Side-chain changes in a nanobody against an AbfB domain

The residue that stands out at this site is a methionine on one of the target's strands, with a cluster of the binder's hydrophobic side chains gathered around it. The target is an AbfB domain-containing protein from Actinomycetes, possibly just one domain of it, and the binder is a nanobody. Every structure and binding outcome here is computed from predicted complexes, and none is measured.

Target sequence: MAAEIDSSHIIDEASEHPLISVSQDAMWQLVPGLASSAGVSFRSVNHPDRYLRHTNYVLTPAANDGSSTFAADATFHRVAGLADPTWTSFRSHNFPDRHIRHADYVLRIDPISTASPAVDRQDATFRTGY

Starting nanobody: QVKLEESGGGLVQAGGSLRLSCAASERPSGSYIDAWFRQAPGAEREFVAVIGGSDGKTYYADSVKGRFTISRDNAKVTVYLQMNNLKREDTAVYFCAVMSMSKESRGWEIETYWGQGTQVTVSS

Backbone model:
């Protein structure tokens, strides 16, 4: 199943920036995690050699270089949604206090817990329909 | 819920053309993209083409670039795939997909809607 999660390019119907609306990496497929089969990685549908990985806490599409560091940066664990336990949050494999969250048209990993403000927990909570 | 219905598949000779249509029951809320995928027997479903919801920017798999064109008619809420110079390797069930991302009260909803598929068979 493919889901659209883009670290720096979210489709924005009102935006005049072409890279924000549709990018080569706009569509993502959940696959077994590169560092742990218990987790997931996000593989680009358009460029299957690319995965979302965090760099300076921002998720960016990058080609898999085969290193253990890349694999860890690109691996996330599904957990109960921080704002609603029937939804999903994605905890970073190598920064386990951090979760994927949407912020200002980017995806990033930030320190968010059940004690965080509601808006931060909501921004880190996702439902994928499939 | 968005429901997708593909049409336009069929049998065609190599070198021929077909135009696939994907009619949606409604326009998805939030940000969205439209895409075509295909699946040959015994293979994984593979990406064919994508078009952005607002800017109309398009991207294609290398295997179809220059031969296939994705387009959208917003008034009819319909996406098309024009397939030219068809090859035997293009034989597959073609699926349309719509993917959207929207902010809800509980968080971000990412929806992927799939059609049931339409068969394209390229002979000779």
């Amino acid at each position: 199943m493919a889901a659209e999660i883009d670290s720096s390019h979210i489709i924005d119907e009102a935006s005049e920036h072409p890279l924000i609306s549709v990018s080569q990496d706009a569509m993502w497929q959940l696959v077994p995690g590169l560092a742990s089969s218990a987790g997931v990685s996000f593989r680009s549908v358009n460029h299957p050699d690319r995965y979302l990985r965090h760099t300076n806490y921002v998720l960016t599409p990058a080609a898999n270089d085969g290193s253990s560091t890349f694999a860890a940066d690109a691996t996330f664990h599904r957990v109960a949604g921080l704002a609603d336990p029937t939804w999903t949050s994605f905890r970073s494999h190598n920064f386990p206090d951090r979760h994927i969250r949407h912020a200002d048209y980017v995806l990033r990993i930030d320190p968010i817990s059940t004690a965080s403000p509601a808006v931060d927990r909501q921004d880190a909570t996702f439902r994928t329909g499939y | 819920q968005v429901k997708l219905e593909e049409s336009g598949g069929g049998l065609v000779q190599a070198g021929g053309s077909l135009r696939l249509s994907c009619a949606a029951s409604e326009r998805p809320s939030g940000s969205y993209i439209d895409a075509w995928f295909r699946q040959a027997p015994g293979a994984e479903r593979e990406f064919v083409a994508v078009i952005g919801g607002s800017d109309g920017k398009t991207y294609y798999a290398d295997s179809v670039k220059g031969r296939f064109t994705i387009s959208r008619d917003n008034a009819k809420v319909t996406v098309y795939l024009q397939m030219n110079n068809l090859k035997r390797e293009d034989t597959a069930v073609y699926f349309c997909a719509v993917m959207s991302m929207s902010k809800e009260s509980r968080g971000w909803e990412i929806e992927t809607y799939w059609g049931q598929g339409t068969q394209v068979t390229v002979s000779s």

Numbering runs sequentially along each chain, without an antibody scheme. The methionine is target Met27, contacted by binder Ile33, Phe37, Val50 and Met99. Meanwhile, binder Trp108 and Ile110 in CDR3 make backbone-to-backbone hydrogen bonds along target Thr125, Arg127 and Gly129. Each step modifies the working design, meaning the best one so far.

Introduced into the starting binder, G30R+G107F+E109Y gives a predicted affinity that is severely compromised. Beforehand, binder Gly30 has no stable contact, Gly107 grazes target Trp87, Gln122 and Thr125, and Glu109 forms a salt bridge with target Arg127. The variant cannot be placed reliably on the target. Crowding by the new phenylalanine and loss of the salt bridge are both candidates, which this step cannot separate.

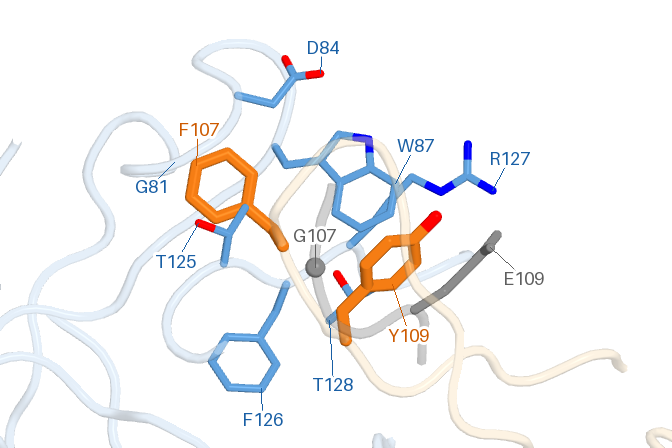
G107F+E109Y laid onto the earlier pose near target Trp87, Thr125 and Arg127, with old side chains gray, new ones orange and target residues blue. In every panel, a dashed line is a polar contact in that particular model; the text follows the consensus of the predictions, so the two can differ.

The modeled complex suggests that S31L+W108F+I110L leaves binding about unchanged. Binder Phe108 loses the tryptophan's hydrogen bond to target Asp123 but still lies against His102, Asp123 and Phe126. Binder Leu110 trades target Thr128 for Ile5 and Phe126, and Leu31 in CDR1 reaches target Tyr105. The backbone pairing survives, which may explain the tolerance. The working design stays as it is.

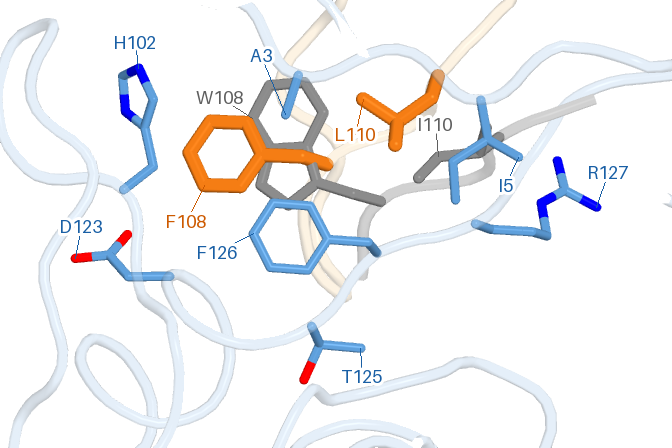
W108F+I110L beside target Ile5, His102, Asp123 and Phe126.

With I51L, the predicted interaction is undisturbed. Binder Ile51 in CDR2 only brushes target Val22, and the leucine has no lasting contact. Little seems to be at stake in this swap of similar side chains, and it is not kept.

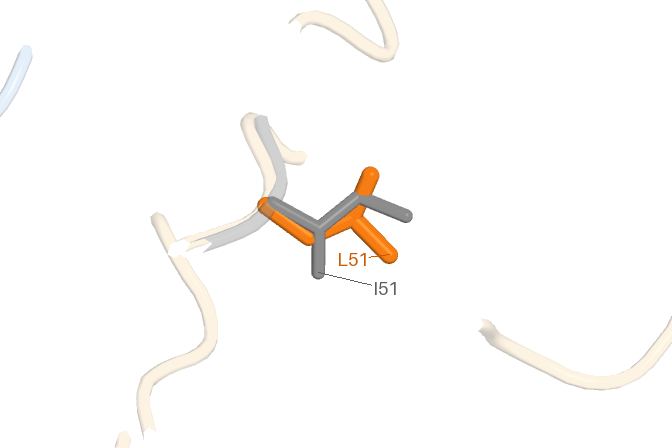
I51L, with the old binder laid onto the new pose and no target residue near enough to draw.

Flag on R106K+G107Y: a large predicted affinity loss. Binder Arg106 normally rests on target Asp84 and Trp87 and forms a salt bridge with the aspartate, but the variant has no dependable binding pose. Lysine preserves the charge, so suspicion falls on putting a bulky ring in place of binder Gly107. Both changes are dropped.

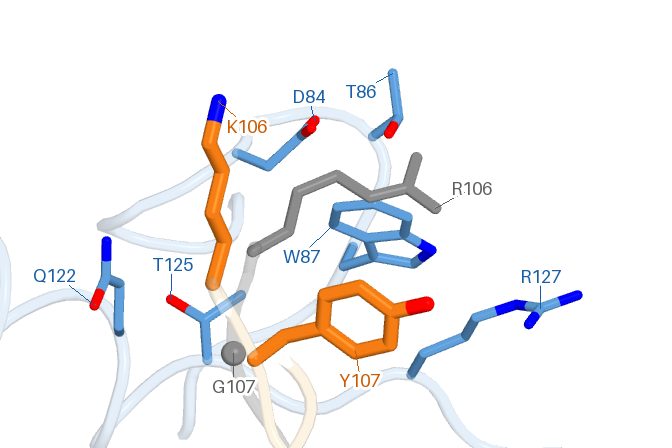
R106K+G107Y near target Asp84, Trp87, Gln122 and Thr125.

For the S31D+I51F variant, the predicted strength of binding persists. Binder position 31 exchanges a faint contact with target Glu13 for equally faint ones with Glu16, His17 and Pro18, while binder Phe51 finds no steady partner. Neither the charge nor the ring engages much, and neither is retained.

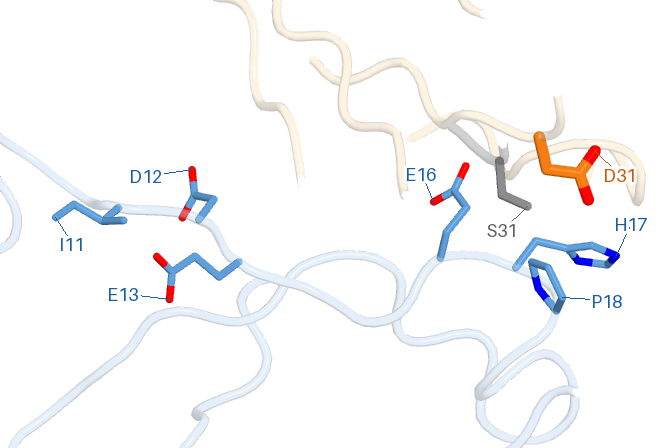
S31D near target Glu13, Glu16, His17 and Pro18.

Relative to the working design, D55Y+K57P is expected to bind about the same. Both original CDR2 residues skim target Val22, and their replacements lose even that. Such drastic substitutions presumably pass because they lie at the fringe of the interface. The starting design remains in place.

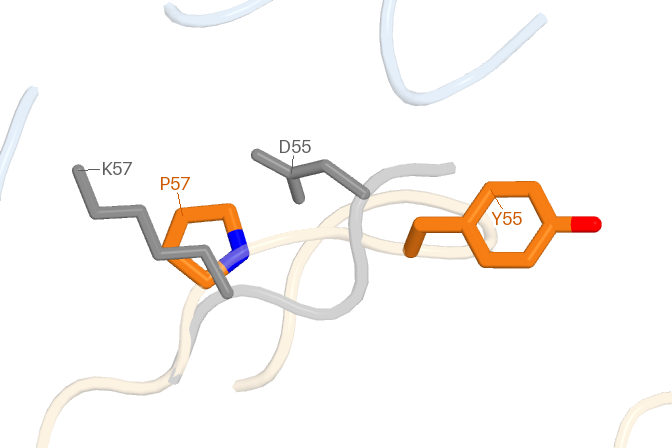
D55Y+K57P, with the old binder laid onto the new pose and no target residue within drawing range.

Once in the binder, G52P+R106K gives a computed affinity that is conserved. Binder Pro52 gives up a marginal contact with target Val22, while Lys106 reproduces the arginine's packing and its salt bridge to target Asp84. The pair is not adopted, but it strengthens the case that G107Y caused the earlier loss.

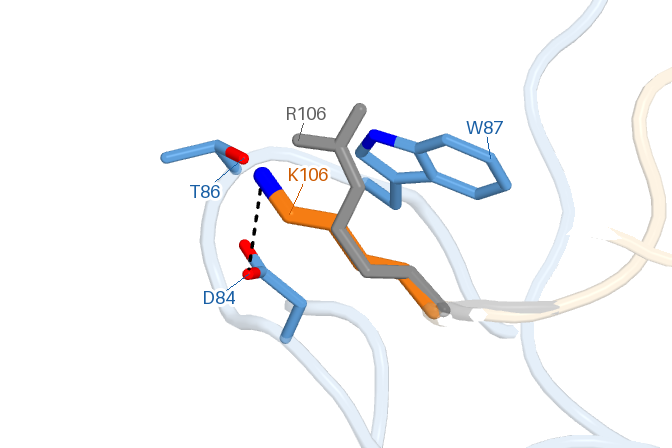
R106K beside target Asp84, Thr86 and Trp87.

The model suggests that G52L+I110Y tightens binding to the target. Binder Tyr110 keeps the backbone bonds to target Arg127 and Gly129, moves its packing from Thr128 to Phe126, and adds a hydrogen bond to His102. A ring with a polar tip plausibly suits that mix of aromatic and polar neighbors. Binder Leu52 merely grazes target Ala26, so the tyrosine is the likelier contributor, though it is not tested alone. Both changes enter the working design.

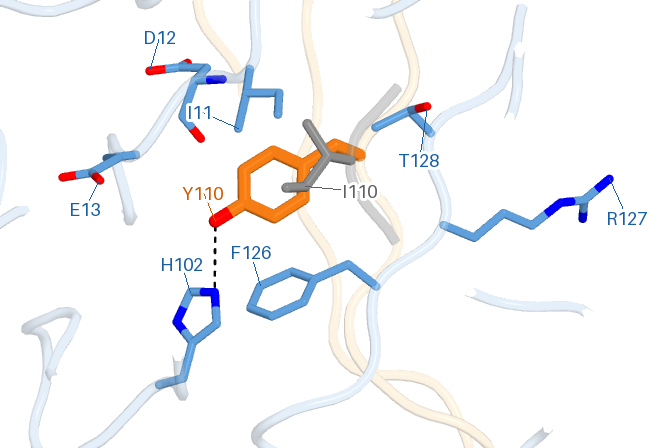
I110Y among target His102, Phe126, Arg127 and Thr128.

After R106Q, the modeled interaction is essentially undisturbed. Binder Gln106 loses the salt bridge but still lies against target Asp84 and Trp87, and binder Glu109 picks up contact with that tryptophan. A positive charge appears dispensable here, although the working design keeps its arginine.

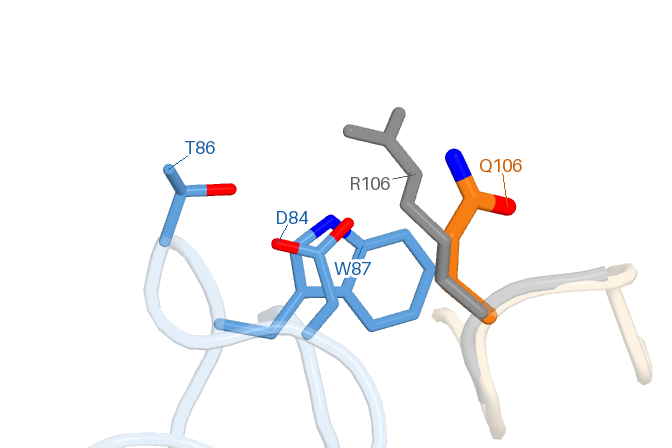
R106Q next to target Asp84, Thr86 and Trp87.

Flag on G107S: a steep drop in predicted affinity. Where binder Gly107 sat lightly against target Trp87, Gln122 and Thr125, even a small serine leaves the complex without a credible pose. This time the position is isolated. There may be no room for a side chain, or the loop may need backbone angles that only glycine adopts easily. The glycine stays.

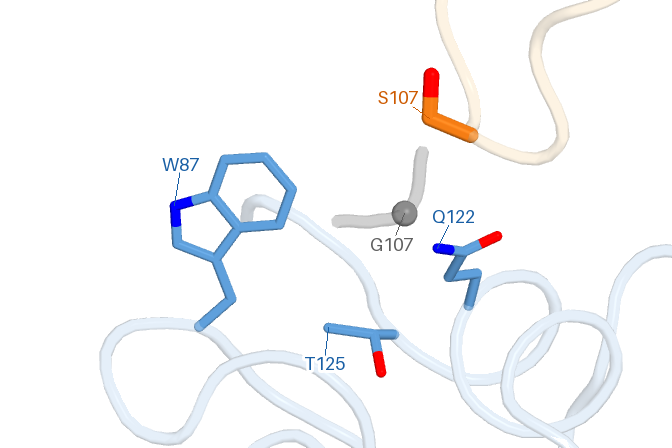
G107S with target Trp87, Gln122 and Thr125.

For the W108H variant, the computed strength of binding shrinks. Binder His108 keeps the backbone pairing and the packing partners but loses the hydrogen bond to target Asp123. The Phe108 variant lost that bond with no net penalty, so histidine's smaller, more polar ring is the more consistent explanation. The change is discarded.

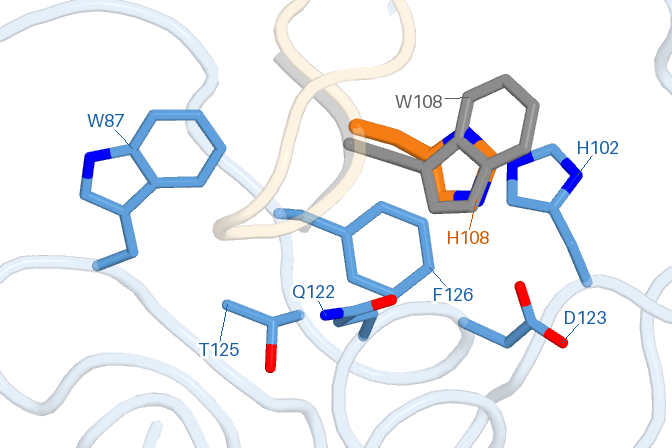
W108H against target His102, Asp123 and Phe126.

Tried again on the current working design, R106K+G107Y is predicted to bind far worse. As before, no trustworthy pose replaces the arrangement around target Asp84 and Trp87. Having Leu52 and Tyr110 in the binder evidently does not make up for losing Gly107, and the pair is again set aside.

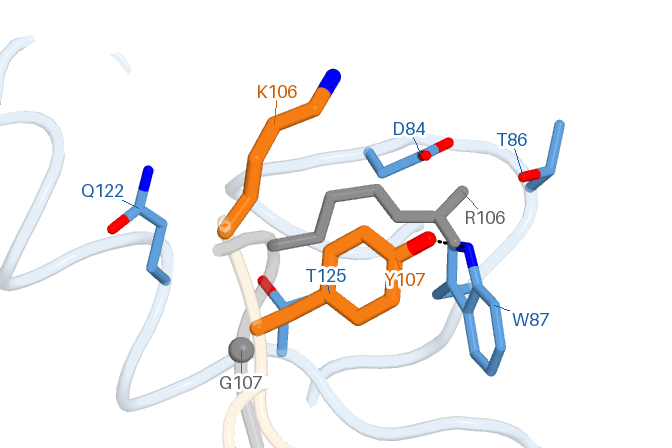
R106K+G107Y beside target Asp84, Thr86, Trp87 and Gln122.

Introduced together, S105V+R106I+Y110V gives a modeled affinity that is badly compromised. Binder Val105 loses the serine's backbone hydrogen bond to target Gln122, and Ile106 loses the salt bridge to target Asp84. Binder Val110 keeps its backbone bonds but leaves target His102 and Phe126 for Leu19 and Thr128. Since R106Q shed the salt bridge harmlessly, the other losses look more important, though three beta-branched residues could also strain the loop. None is kept.

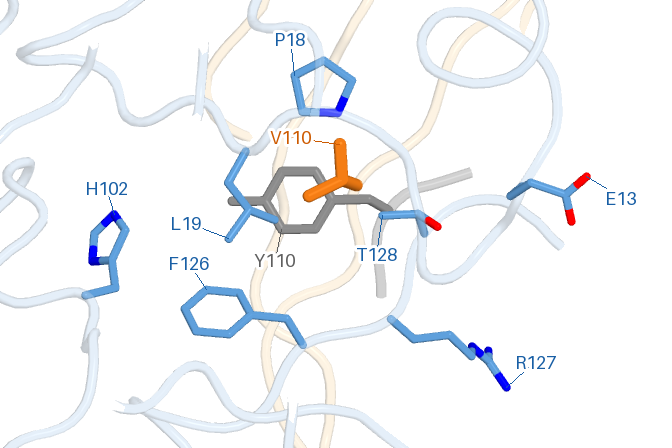
Y110V near target Leu19, His102, Phe126 and Thr128.

The modeled complex indicates that W108Y+E109N+T112N tightens binding. Binder Tyr108 holds the backbone pairing and packs against target His102 and Asp123, giving up the Phe126 contact and the Asp123 hydrogen bond. Binder Asn109 lies against target Trp87 and Arg127 and hydrogen bonds to the arginine, whose salt bridge passes to binder Glu111. Binder Asn112 stays peripheral.

The fuller engagement of target Arg127 may outweigh the losses, which also include binder Tyr59 leaving target Gln24 and binder Met101 leaving target His102. No single change can be credited, and all three are carried forward.

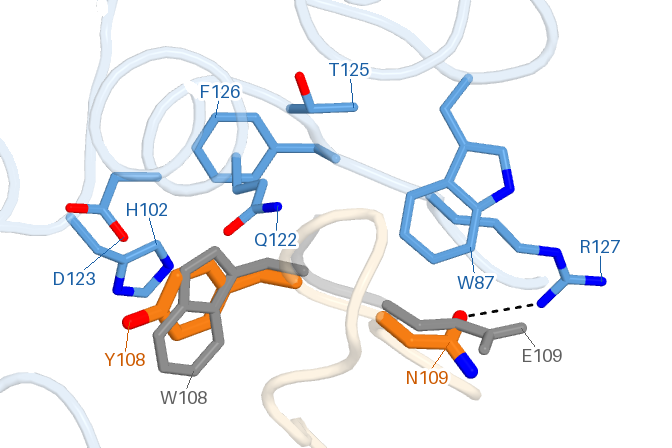
W108Y+E109N among target Trp87, His102, Asp123 and Arg127.

Due to A35I+M101R+Y110I, the predicted interaction is heavily undermined. Binder position 35 touches target Met27 before and after, and Arg101 gains a salt bridge to target Asp6. Binder Ile110 keeps its backbone bonds but swaps target His102, Phe126 and Thr128 for Ile10, while binder Tyr108 takes up a hydrogen bond to that histidine. Removing Tyr110 again accompanies a large loss, though crowding at target Met27 could contribute too. The working design is unchanged.

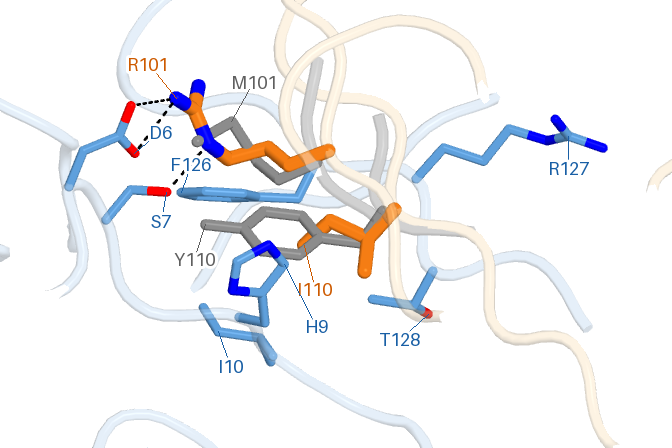
Y110I+M101R near target Asp6, Ile10, Phe126 and Thr128.

Flag on Y59D: a predicted affinity gain. By now binder Tyr59 in CDR2 only brushes target Ser23 and Asn46. The aspartate settles against target Gln24 and hydrogen bonds to Asn46 and His47. A short carboxylate seems to fit these polar loop residues, which can donate hydrogen bonds, better than the large ring does. This single change joins the working design.

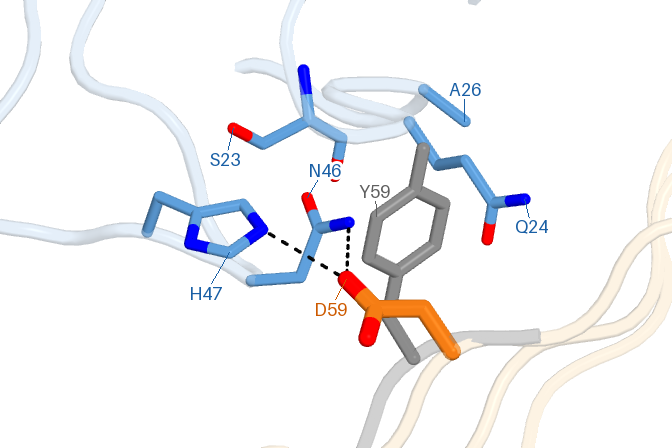
Y59D beside target Gln24, Asn46 and His47.

Compared with the working design, S54R+S100T is expected to bind much the same. Neither binder serine has a stable target contact. Afterward, Arg54 just reaches target Tyr105 and binder Thr100 still has no partner, so the interface gains little and the pair is left out.

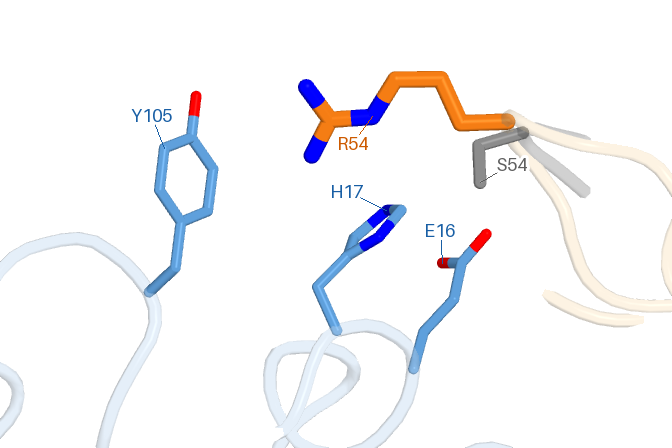
S54R near target Glu16, His17 and Tyr105.

Placed in the binder, N112Y gives a predicted affinity that is compromised. Binder Asn112 makes only glancing contact with target Gly129, and the tyrosine makes no steady contact. The pose moves, but the contacts do not explain the loss. The asparagine is kept.

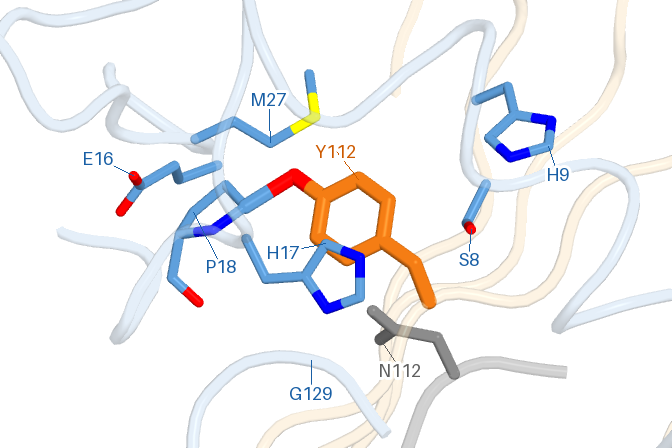
N112Y with target His9, His17, Met27 and Gly129.

The best design overall carries G52L+Y59D+W108Y+E109N+I110Y+T112N. It is predicted to bind far better than the start, with moderate confidence in the modeled interface.

Final nanobody: QVKLEESGGGLVQAGGSLRLSCAASERPSGSYIDAWFRQAPGAEREFVAVILGSDGKTDYADSVKGRFTISRDNAKVTVYLQMNNLKREDTAVYFCAVMSMSKESRGYNYENYWGQGTQVTVSS

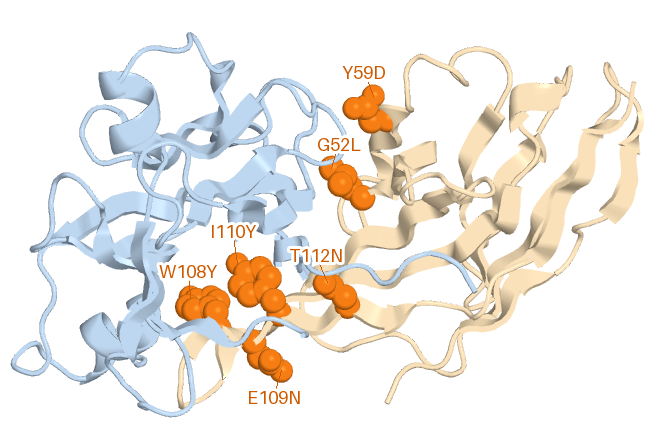
The whole final complex, with the target pale blue, the binder pale orange and side chains that differ from the start as orange spheres.

For this target, the predictions favor a CDR3 whose backbone pairs with target Thr125, Arg127 and Gly129, preceded by glycine at binder position 107. Position 108 suits a sizable aromatic ring against target His102 and Asp123, and position 110 appears to prefer tyrosine, reaching target His102 and Phe126. Binder Asn109 and Glu111 together engage target Arg127, although the evidence for these and for Tyr110 comes from combined changes. Outside that stretch, the predictions favor aspartate at binder position 59, facing target Asn46 and His47. The hydrophobic cluster around target Met27 is present from the start and in the final design, but is hardly tested.

Above all, the predictions argue against replacing binder Gly107. They also disfavor histidine at 108, tyrosine at 112 and, less directly, valine or isoleucine in place of Tyr110. Binder position 106 accepts arginine, lysine or glutamine, and the changes tried at 31, 51, 54, 55, 57 and 100 bring no predicted benefit.